The target is RimM, a 16S rRNA processing protein from Mycobacterium tuberculosis: MIDADDLPPIDEPDTYYDHQLVGLMVQTATGEGVGVVTEVVHTAAGELLAVKRDSDEVLVPFVRAIVTSVSLDDGIVEIDPPHGLLNLE

The starting binder is a 122-residue nanobody: QVQLQESGGGSVQAGGSLKLSCAASGRTSSIYAMGWFRQAPGQDREFVATIINYVMTLYADSVKGRFTISRDNAKNTGYLQMNSLKPEDTAVYYCAATTRLPSKNSGYYQYWGQGTQVTVSS

Computed backbone of the complex, before any changes:
């Protein structure tokens, strides 16, 4: 198990280690809470964030069209999915 | 509305392969994700795989490396290639679709097919 402090820094602005993303709070651009990132799923076509809500999870593509900002300092991932794509019910 | 129809089920010996198809009709351009679930007798429906925006795929641990989900947007058809089948894969397989962000939870899927039986004998 590698200590997170021993990993090399990522020098690309949009690239994050999984451990940096796990635990972040996901919210919409208007401030509505979605859930907490519990897993980063790696696919051949990119990454999905597994975002845990109370009893279930929603899969959020980690792409610029949906994820508008990541603040490690604030512990927040902001999303602005296209109209109708997000169902918080 | 979207209608889904599965095909390709059947009986095979353990170690065999089957390819399931899911033909979508109706307002299919709005489908964001297609998934496959399965249900054995006396069990709850179980997540198998989902494909999101035609390209991003997620699999249940029990099928990783053996099953491949894909989707052909020109034909409005999703596919589940099932290799190295085991008796425990025996179930009714359901295609599901949603216009929204998906989940491993079946409740996130708005549209469902009627199911196709897959039987794997040892």
């Amino acid at each position: 198990m590698i200590d997170a402090d021993d990993l090399p820094p990522i020098d690309e602005p949009d690239t994050y280690y999984d451990h940096q993303l796990v635990g972040l709070m996901v919210q919409t651009a208007t401030g509505e809470g979605v859930g907490v990132v519990t897993e980063v799923v790696h696919t051949a076509a990119g990454e999905l964030l597994a975002v845990k809500r109370d009893s279930d999870e929603v899969l959020v593509p980690f792409v610029r069209a949906i994820v508008t900002s990541v603040s490690l300092d604030d512990g927040i991932v902001e999303i602005d999915p296209p109209h109708g794509l997000l169902n918080l019910e | 509305q979207v209608q889904l129809q599965e095909s390709g089920g059947g009986s095979v010996q353990a170690g065999g392969s089957l390819k399931l198809s899911c033909a979508a009709s109706g307002r299919t351009s709005s489908i964001y994700a297609m998934g496959w679930f399965r249900q054995a007798p006396g069990q709850d429906r179980e997540f198998v795989a989902t494909i999101i925006n035609y390209v991003m795929t997620l699999y249940a641990d029990s099928v990783k490396g053996r099953f491949t989900i894909s989707r052909d947007n020109a034909k409005n058809t999703g596919y589940l290639q099932m290799n190295s089948l085991k008796p425990e894969d025996t179930a009714v397989y359901y295609c599901a679709a949603t216009t929204r962000l998906p989940s491993k939870n079946s409740g996130y899927y708005q549209y469902w097919g009627q199911g196709t039986q897959v039987t794997v004998s040892s």

The site spans several RimM strands and nearby loops. The nanobody's CDR2 loop covers a largely hydrophobic patch around target Leu48 and Pro61. CDR3 follows the target strand from Asp56 to Leu59 and joins CDR1 against target Leu85. Numbering is sequential along each chain, not an antibody scheme. All structures and effects on binding are computed, not measured.

Problem: Binder Leu101 rests against target Val58 and Leu85, sharing a backbone hydrogen bond with the latter. Is it correct that tyrosine in place of Leu101 outperforms the starting design?

Solution: No; predicted binding is far worse. No reliable pose emerges, but a large, polar-tipped ring may fit poorly among these hydrophobic residues.

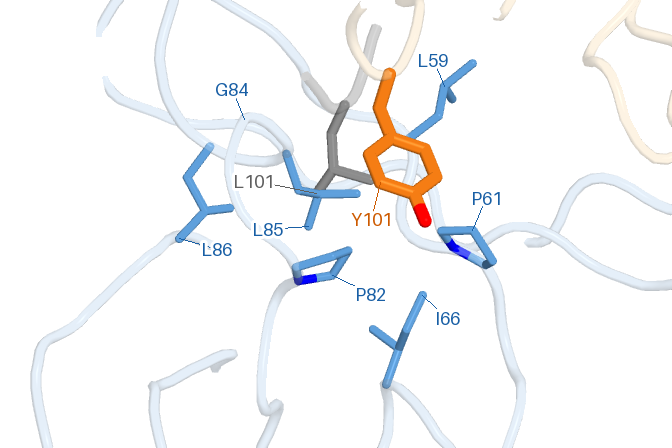
Tyrosine (orange) in place of Leu101 (gray), with target residues including Leu59, Pro61 and Leu85 in blue. In every panel, a dashed line is a polar contact in that particular model; the description keeps to bonds found in a majority of the models.

Problem: Binder Leu101 contacts target Val58 and Leu85, while binder Asn105 grazes target Asp56. What is the impact of valine in place of Leu101 with methionine in place of Asn105?

Solution: Strongly negative, most likely. The complex cannot be modelled with confidence. Valine may be too short here, though either mutation could be responsible.

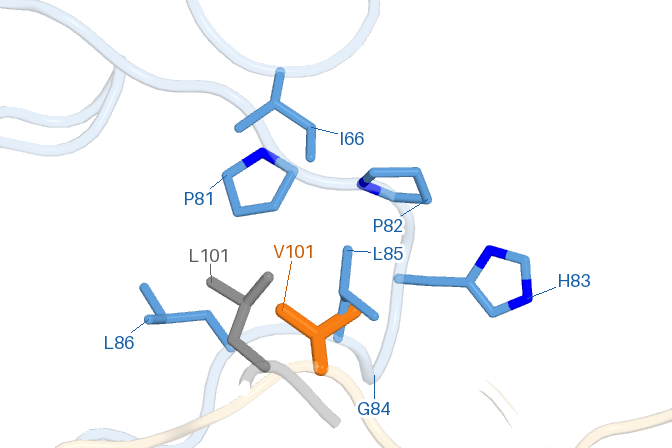
Valine in place of Leu101, overlaid on the earlier pose near target Ile66, Leu85 and Leu86.

Problem: Binder Pro102 touches target Leu59, and their backbones share a hydrogen bond. How does binding shift, if at all, with isoleucine in place of Pro102?

Solution: It is predicted to fall sharply, leaving no dependable pose. Proline's rigid ring may hold CDR3 in shape for pairing with the target strand.

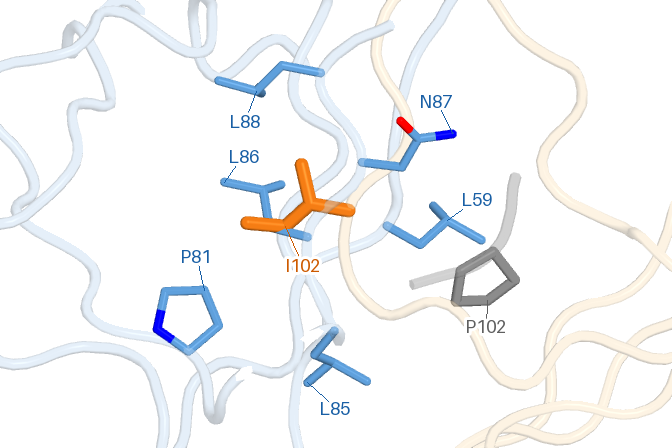
Isoleucine in place of Pro102, overlaid on the earlier pose near target Leu59 and Leu85.

Problem: Does phenylalanine in place of Leu101, the residue against target Val58 and Leu85, outperform the best design so far?

Solution: No; it is predicted to underperform. The ring keeps leucine's contacts and adds target Val60, Pro61, Ile66, Pro81 and Leu86. Those gains do not explain the decline; perhaps leucine's shape fits with less strain.

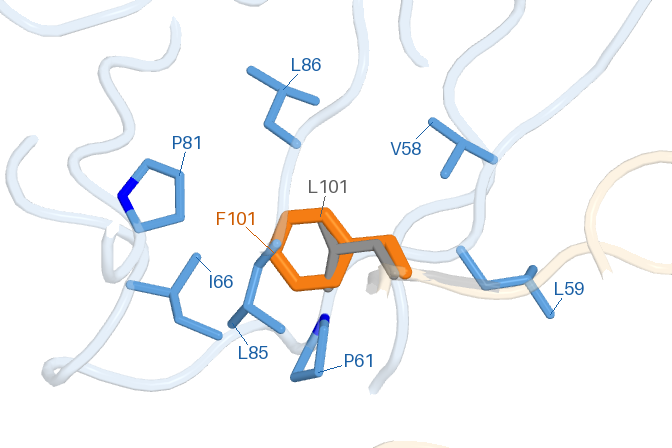
Phenylalanine in place of Leu101, among target Val58, Pro61, Ile66 and Leu85.

Problem: In CDR1, Tyr32 leans on target Leu85. How would you describe the impact of tryptophan in place of Tyr32?

Solution: Very negative, by prediction. The binder's placement becomes uncertain, possibly because the double ring is too bulky beside target Leu85.

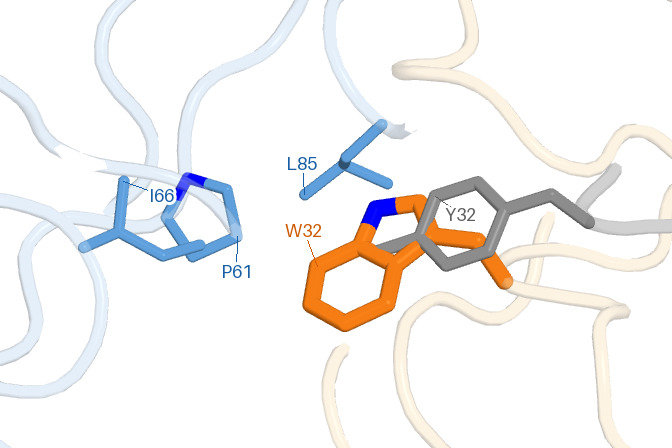
Tryptophan in place of Tyr32, with target Pro61, Ile66 and Leu85.

Problem: In CDR3, Arg100 lies along target Leu85 and Asn87. Which way, if any, does binding move with tyrosine in place of Arg100?

Solution: Downward, as modelled. Tyrosine touches target Leu85 but not Asn87. Binder Tyr32 and Leu101 both trade target Leu85 for Pro82, and binder Leu101 loses its backbone hydrogen bond, suggesting that the ring unsettles its neighbors.

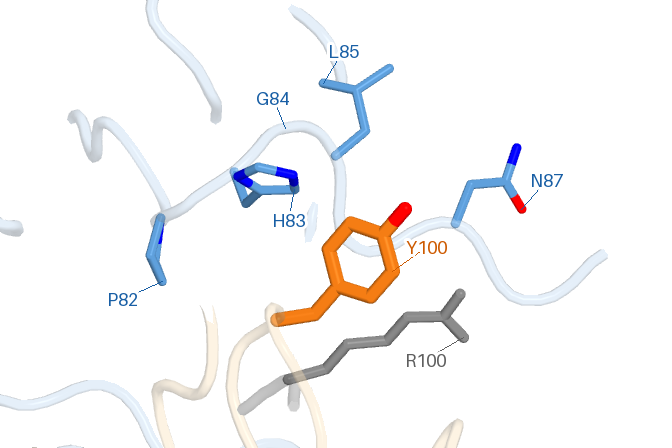
Tyrosine in place of Arg100, beside target Pro82, Leu85 and Asn87.

Problem: In CDR2, Met56 covers target Ala45, Gly46, Leu48 and Pro61. Is it fair to say that asparagine in place of Met56 beats the best design so far?

Solution: No; computed binding is much weaker. Asparagine hydrogen-bonds to target Thr43 but keeps only Leu48 of the old partners. A short polar side chain probably leaves too much of this patch uncovered.

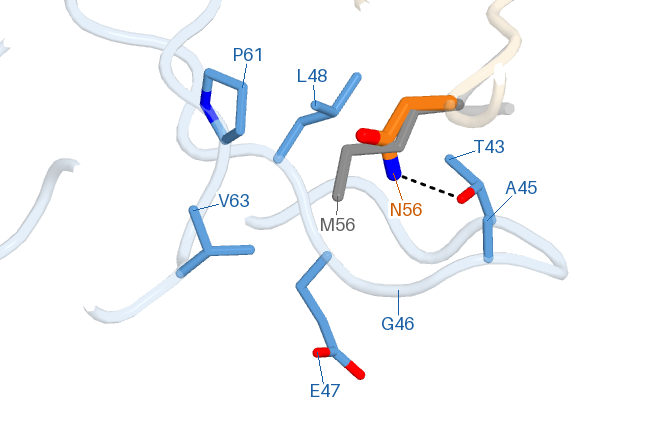
Asparagine in place of Met56, with target Thr43, Ala45, Leu48 and Pro61.

Problem: In CDR3, Lys104 only brushes target Glu57. What effect does tyrosine in place of Lys104 have?

Solution: A large negative one, most likely. Tyrosine settles against target Leu59, while binder Pro102 loses its packing there. Removing a positive charge near a glutamate may contribute.

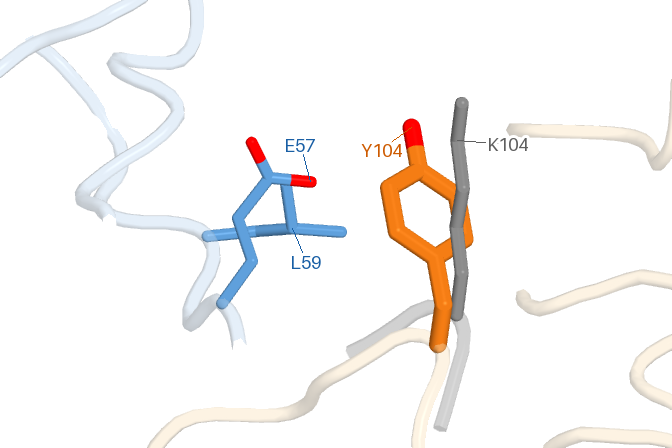
Tyrosine in place of Lys104, near target Glu57 and Leu59.

Problem: Binder Thr99 scarcely reaches target Gly84 and Leu85. Can you tell me how binding shifts with isoleucine in place of Thr99?

Solution: The prediction shifts downward. Isoleucine is just as peripheral, and binder Tyr108 gains a hydrogen bond to target Arg53. The contacts do not account for the loss.

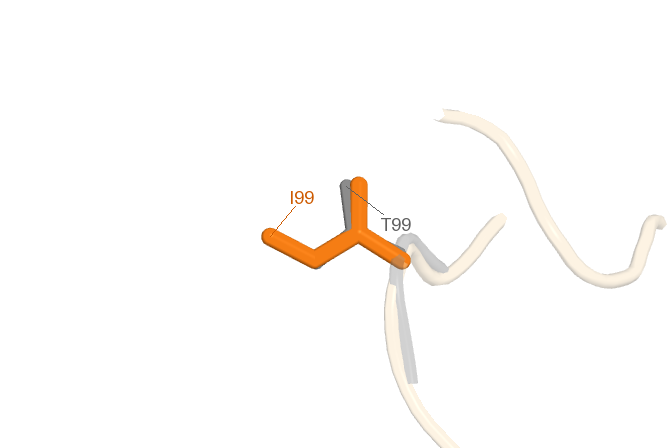
Isoleucine in place of Thr99, with no target residue near enough to draw.

Problem: Does arginine in place of Lys104, which skims target Glu57, outperform the best design so far?

Solution: Yes; it is predicted to bind better and is carried forward. Arginine forms salt bridges with target Glu39 and Glu57, probably because its broad charged tip can span both. Binder Asn105 takes over from Tyr108 in hydrogen-bonding target Asp56, and binder Pro102 loses its packing against target Leu59.

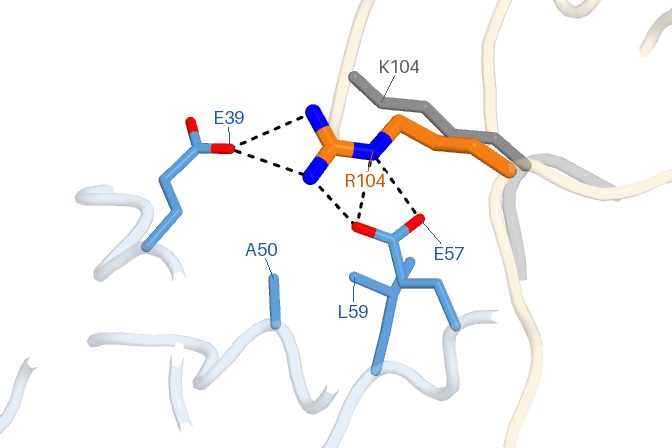
Arginine in place of Lys104, with target Glu39, Glu57 and Leu59.

Problem: Binder Tyr54 has no lasting target contact, while Met56 sits on target Ala45, Gly46, Leu48 and Pro61. What is the impact of glycine in place of Tyr54 with phenylalanine in place of Met56?

Solution: Positive, most likely, and both mutations are kept. Phenylalanine meets the same partners, and glycine still has no steady one. The ring may fill the hydrophobic patch better, or glycine may relax the CDR2 turn; their contributions cannot be separated.

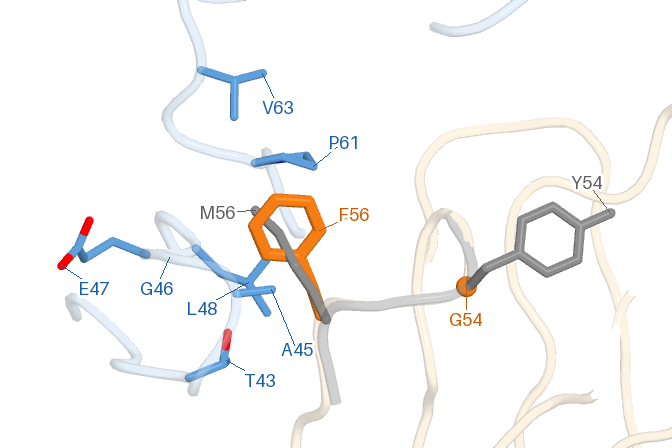
Glycine in place of Tyr54 and phenylalanine in place of Met56, with target Ala45, Gly46, Leu48 and Pro61.

Problem: Binder Leu101 now touches target Val58, Leu85 and Leu86, and binder Ser103 hydrogen-bonds to the backbone of target Glu57. How does binding shift with phenylalanine in place of Leu101 and leucine in place of Ser103?

Solution: It is expected to drop steeply, and no trustworthy pose is found. Phenylalanine alone is unfavorable in an earlier variant, and losing serine's hydroxyl may add to the cost.

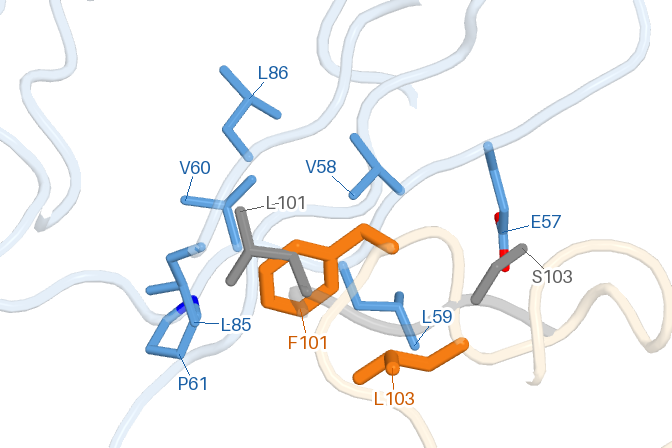
Phenylalanine in place of Leu101 and leucine in place of Ser103, overlaid on the earlier pose near target Glu57, Val58 and Leu85.

Problem: Is it correct that arginine in place of Tyr32, a neighbor of target Leu85, improves on the best design so far?

Solution: No; predicted binding is far poorer. Arginine still touches target Leu85, and binder Leu101 adds target Val60, so the contacts offer little explanation. Since tryptophan also fares badly, tyrosine's size and neutrality may both matter.

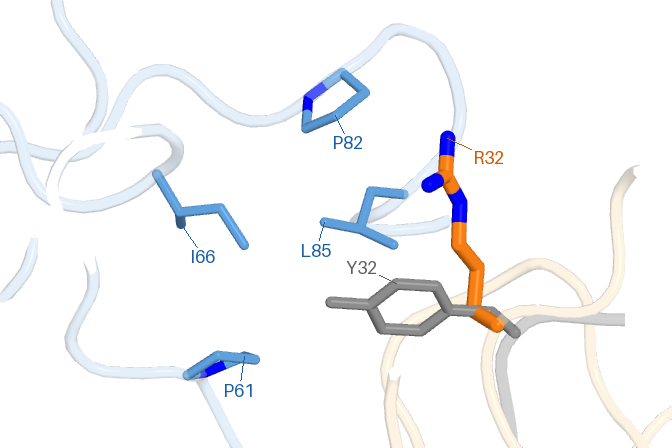
Arginine in place of Tyr32, near target Pro61, Pro82 and Leu85.

Problem: Binder Pro102 and Ser103 hydrogen-bond to the target backbone at Leu59 and Glu57, respectively. How would you describe the effect of valine in place of Pro102 with glycine in place of Ser103?

Solution: Heavily negative, as computed, with no clear binding arrangement. Together the mutations may loosen the segment that pairs with the target strand, but neither is tested alone.

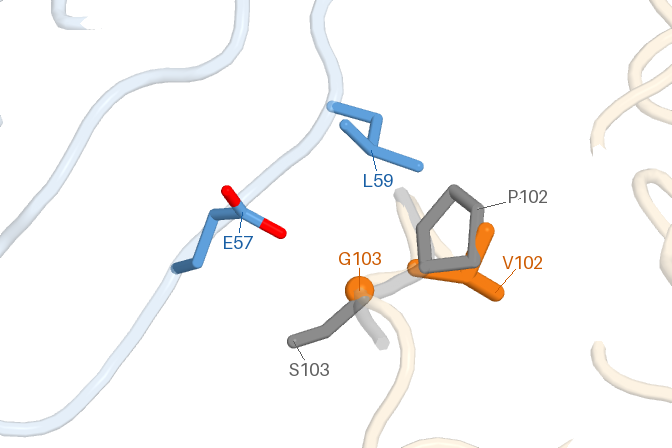
Valine in place of Pro102 and glycine in place of Ser103, beside target Glu57 and Leu59.

Problem: Binder Arg100 rests on target Leu85 and Asn87. How does binding change, if at all, with glycine in place of Arg100?

Solution: It is predicted to weaken. Glycine makes only glancing contact with target Gly84 and Leu85. As with tyrosine, contact with target Asn87 is lost, suggesting that arginine's reach is useful.

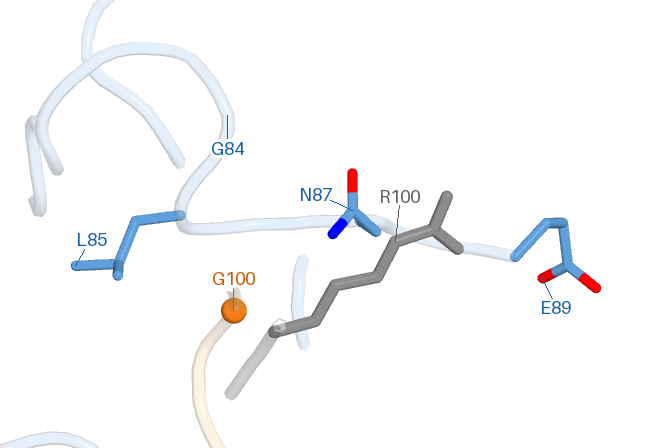
Glycine in place of Arg100, with target Gly84, Leu85 and Asn87.

Problem: In CDR2, Leu58 meets target Val41 and Leu59. Does valine in place of Leu58 outperform the best design so far?

Solution: No; predicted performance is on par, so leucine stays. Valine keeps target Val41 but not Leu59, which binder Arg104 now touches, and binder Ile52 loses target Leu48. This position seems to tolerate a smaller hydrophobic residue.

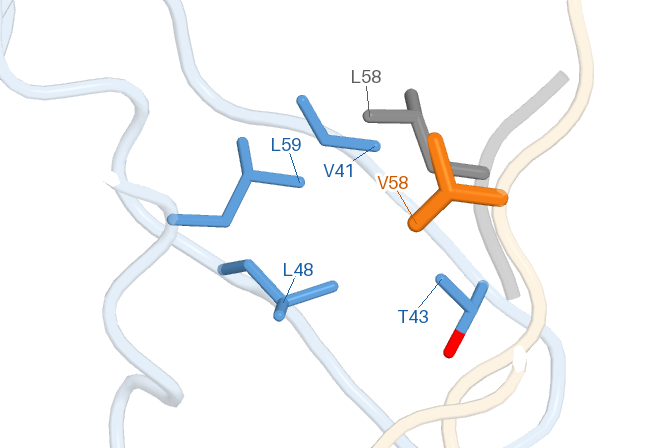
Valine in place of binder Leu58, near target Val41, Leu48 and Leu59.

Problem: In CDR3, Tyr108 lies against target Asp56 and Val58. What is the impact of arginine in place of Tyr108?

Solution: Positive, most likely, and the mutation is kept. Arginine retains target Val58 and hydrogen-bonds to the backbone of target Leu86 and Asn87. New hydrogen bonds also link binder Arg100 to the target Asn87 backbone, and binder Ser103 to target Glu57. A long hydrogen-bond donor probably suits this loop's backbone carbonyls.

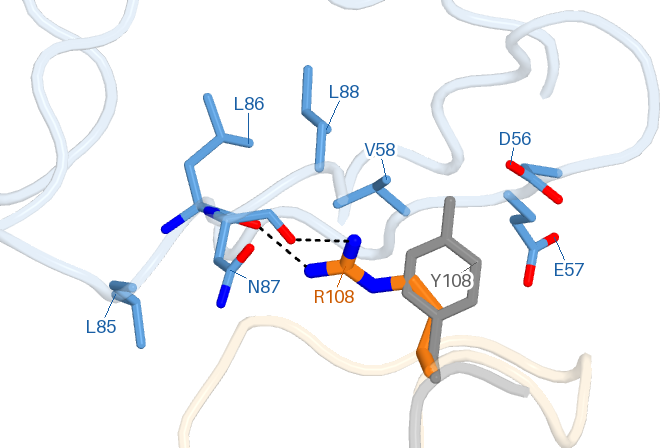
Arginine in place of Tyr108, with target Asp56, Val58, Leu86 and Asn87.

Problem: Binder Ser103 now hydrogen-bonds to both the backbone and side chain of target Glu57. How does binding shift with valine in place of Ser103?

Solution: Far downward, by prediction. Valine touches target Glu57 and Val58 without those bonds, and nearby packing rearranges, with binder Arg100 losing target Leu85. Hydrophobic contact apparently cannot replace the small hydroxyl.

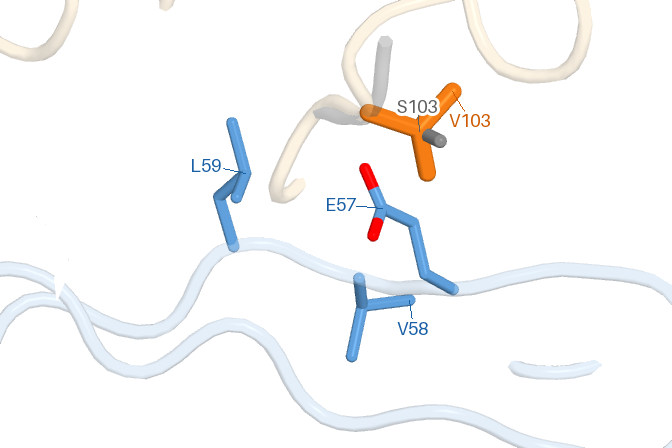
Valine in place of Ser103, beside target Glu57, Val58 and Leu59.

Problem: Binder Arg104 forms salt bridges with target Glu39 and Glu57. Does lysine in place of Arg104 beat the best design so far?

Solution: No; it is predicted to underperform. Lysine's backbone still hydrogen-bonds to target Glu57, but the salt bridges vanish, as does binder Ser103's bond to that glutamate's side chain. Arginine's geometry seems to matter beyond its charge.

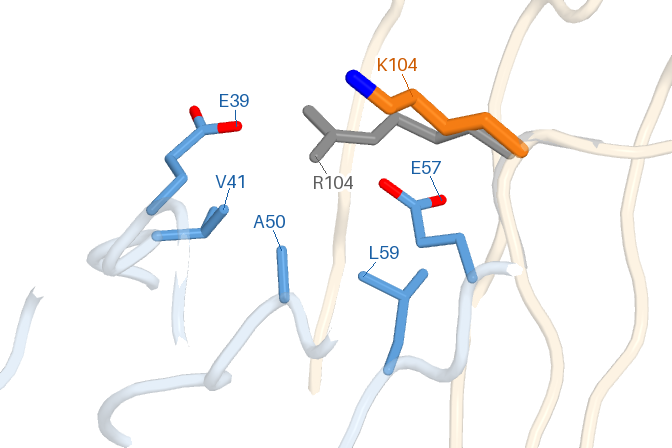
Lysine in place of Arg104, with target Glu39, Glu57 and Leu59.

The best design overall has glycine in place of Tyr54, phenylalanine in place of Met56, and arginine in place of both Lys104 and Tyr108. Its interface is confidently modelled, and it is predicted to bind far better than the starting design.

Its sequence is: QVQLQESGGGSVQAGGSLKLSCAASGRTSSIYAMGWFRQAPGQDREFVATIINGVFTLYADSVKGRFTISRDNAKNTGYLQMNSLKPEDTAVYYCAATTRLPSRNSGRYQYWGQGTQVTVSS

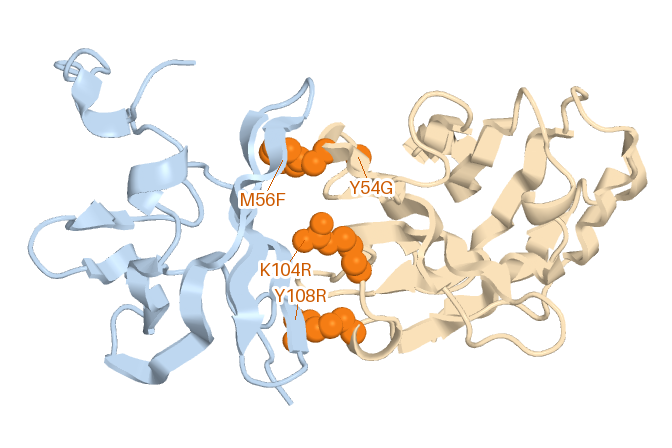
The final complex, with RimM pale blue, the binder pale orange and side chains that differ from the start as orange spheres.

Against RimM, the predictions favor a CDR3 that combines backbone pairing with closely fitted side chains. Binder position 101 prefers leucine against target Val58, Leu85 and Leu86. Proline at 102 pairs with the backbone of target Leu59, and serine at 103 offers a hydroxyl to target Glu57. Around this core, arginines are favored: at 104 for target Glu39 and Glu57, and at 100 and 108 for the target loop around Asn87.

Elsewhere, the predictions favor tyrosine at binder position 32 against target Leu85, and a hydrophobic CDR2 face made of Ile52, Val55, leucine or valine at 58, and a large nonpolar residue at 56. Phenylalanine there, together with glycine at 54, fares best of those tried.

The predictions argue against aromatic rings at binder positions 100, 101 and 104, tryptophan or arginine at 32, a short polar residue at 56, and giving up Arg100, Pro102 or Ser103. Extra contacts alone do not ensure better predicted binding: the favored designs keep the hydrophobic patch covered and add polar bonds while preserving the CDR3 core.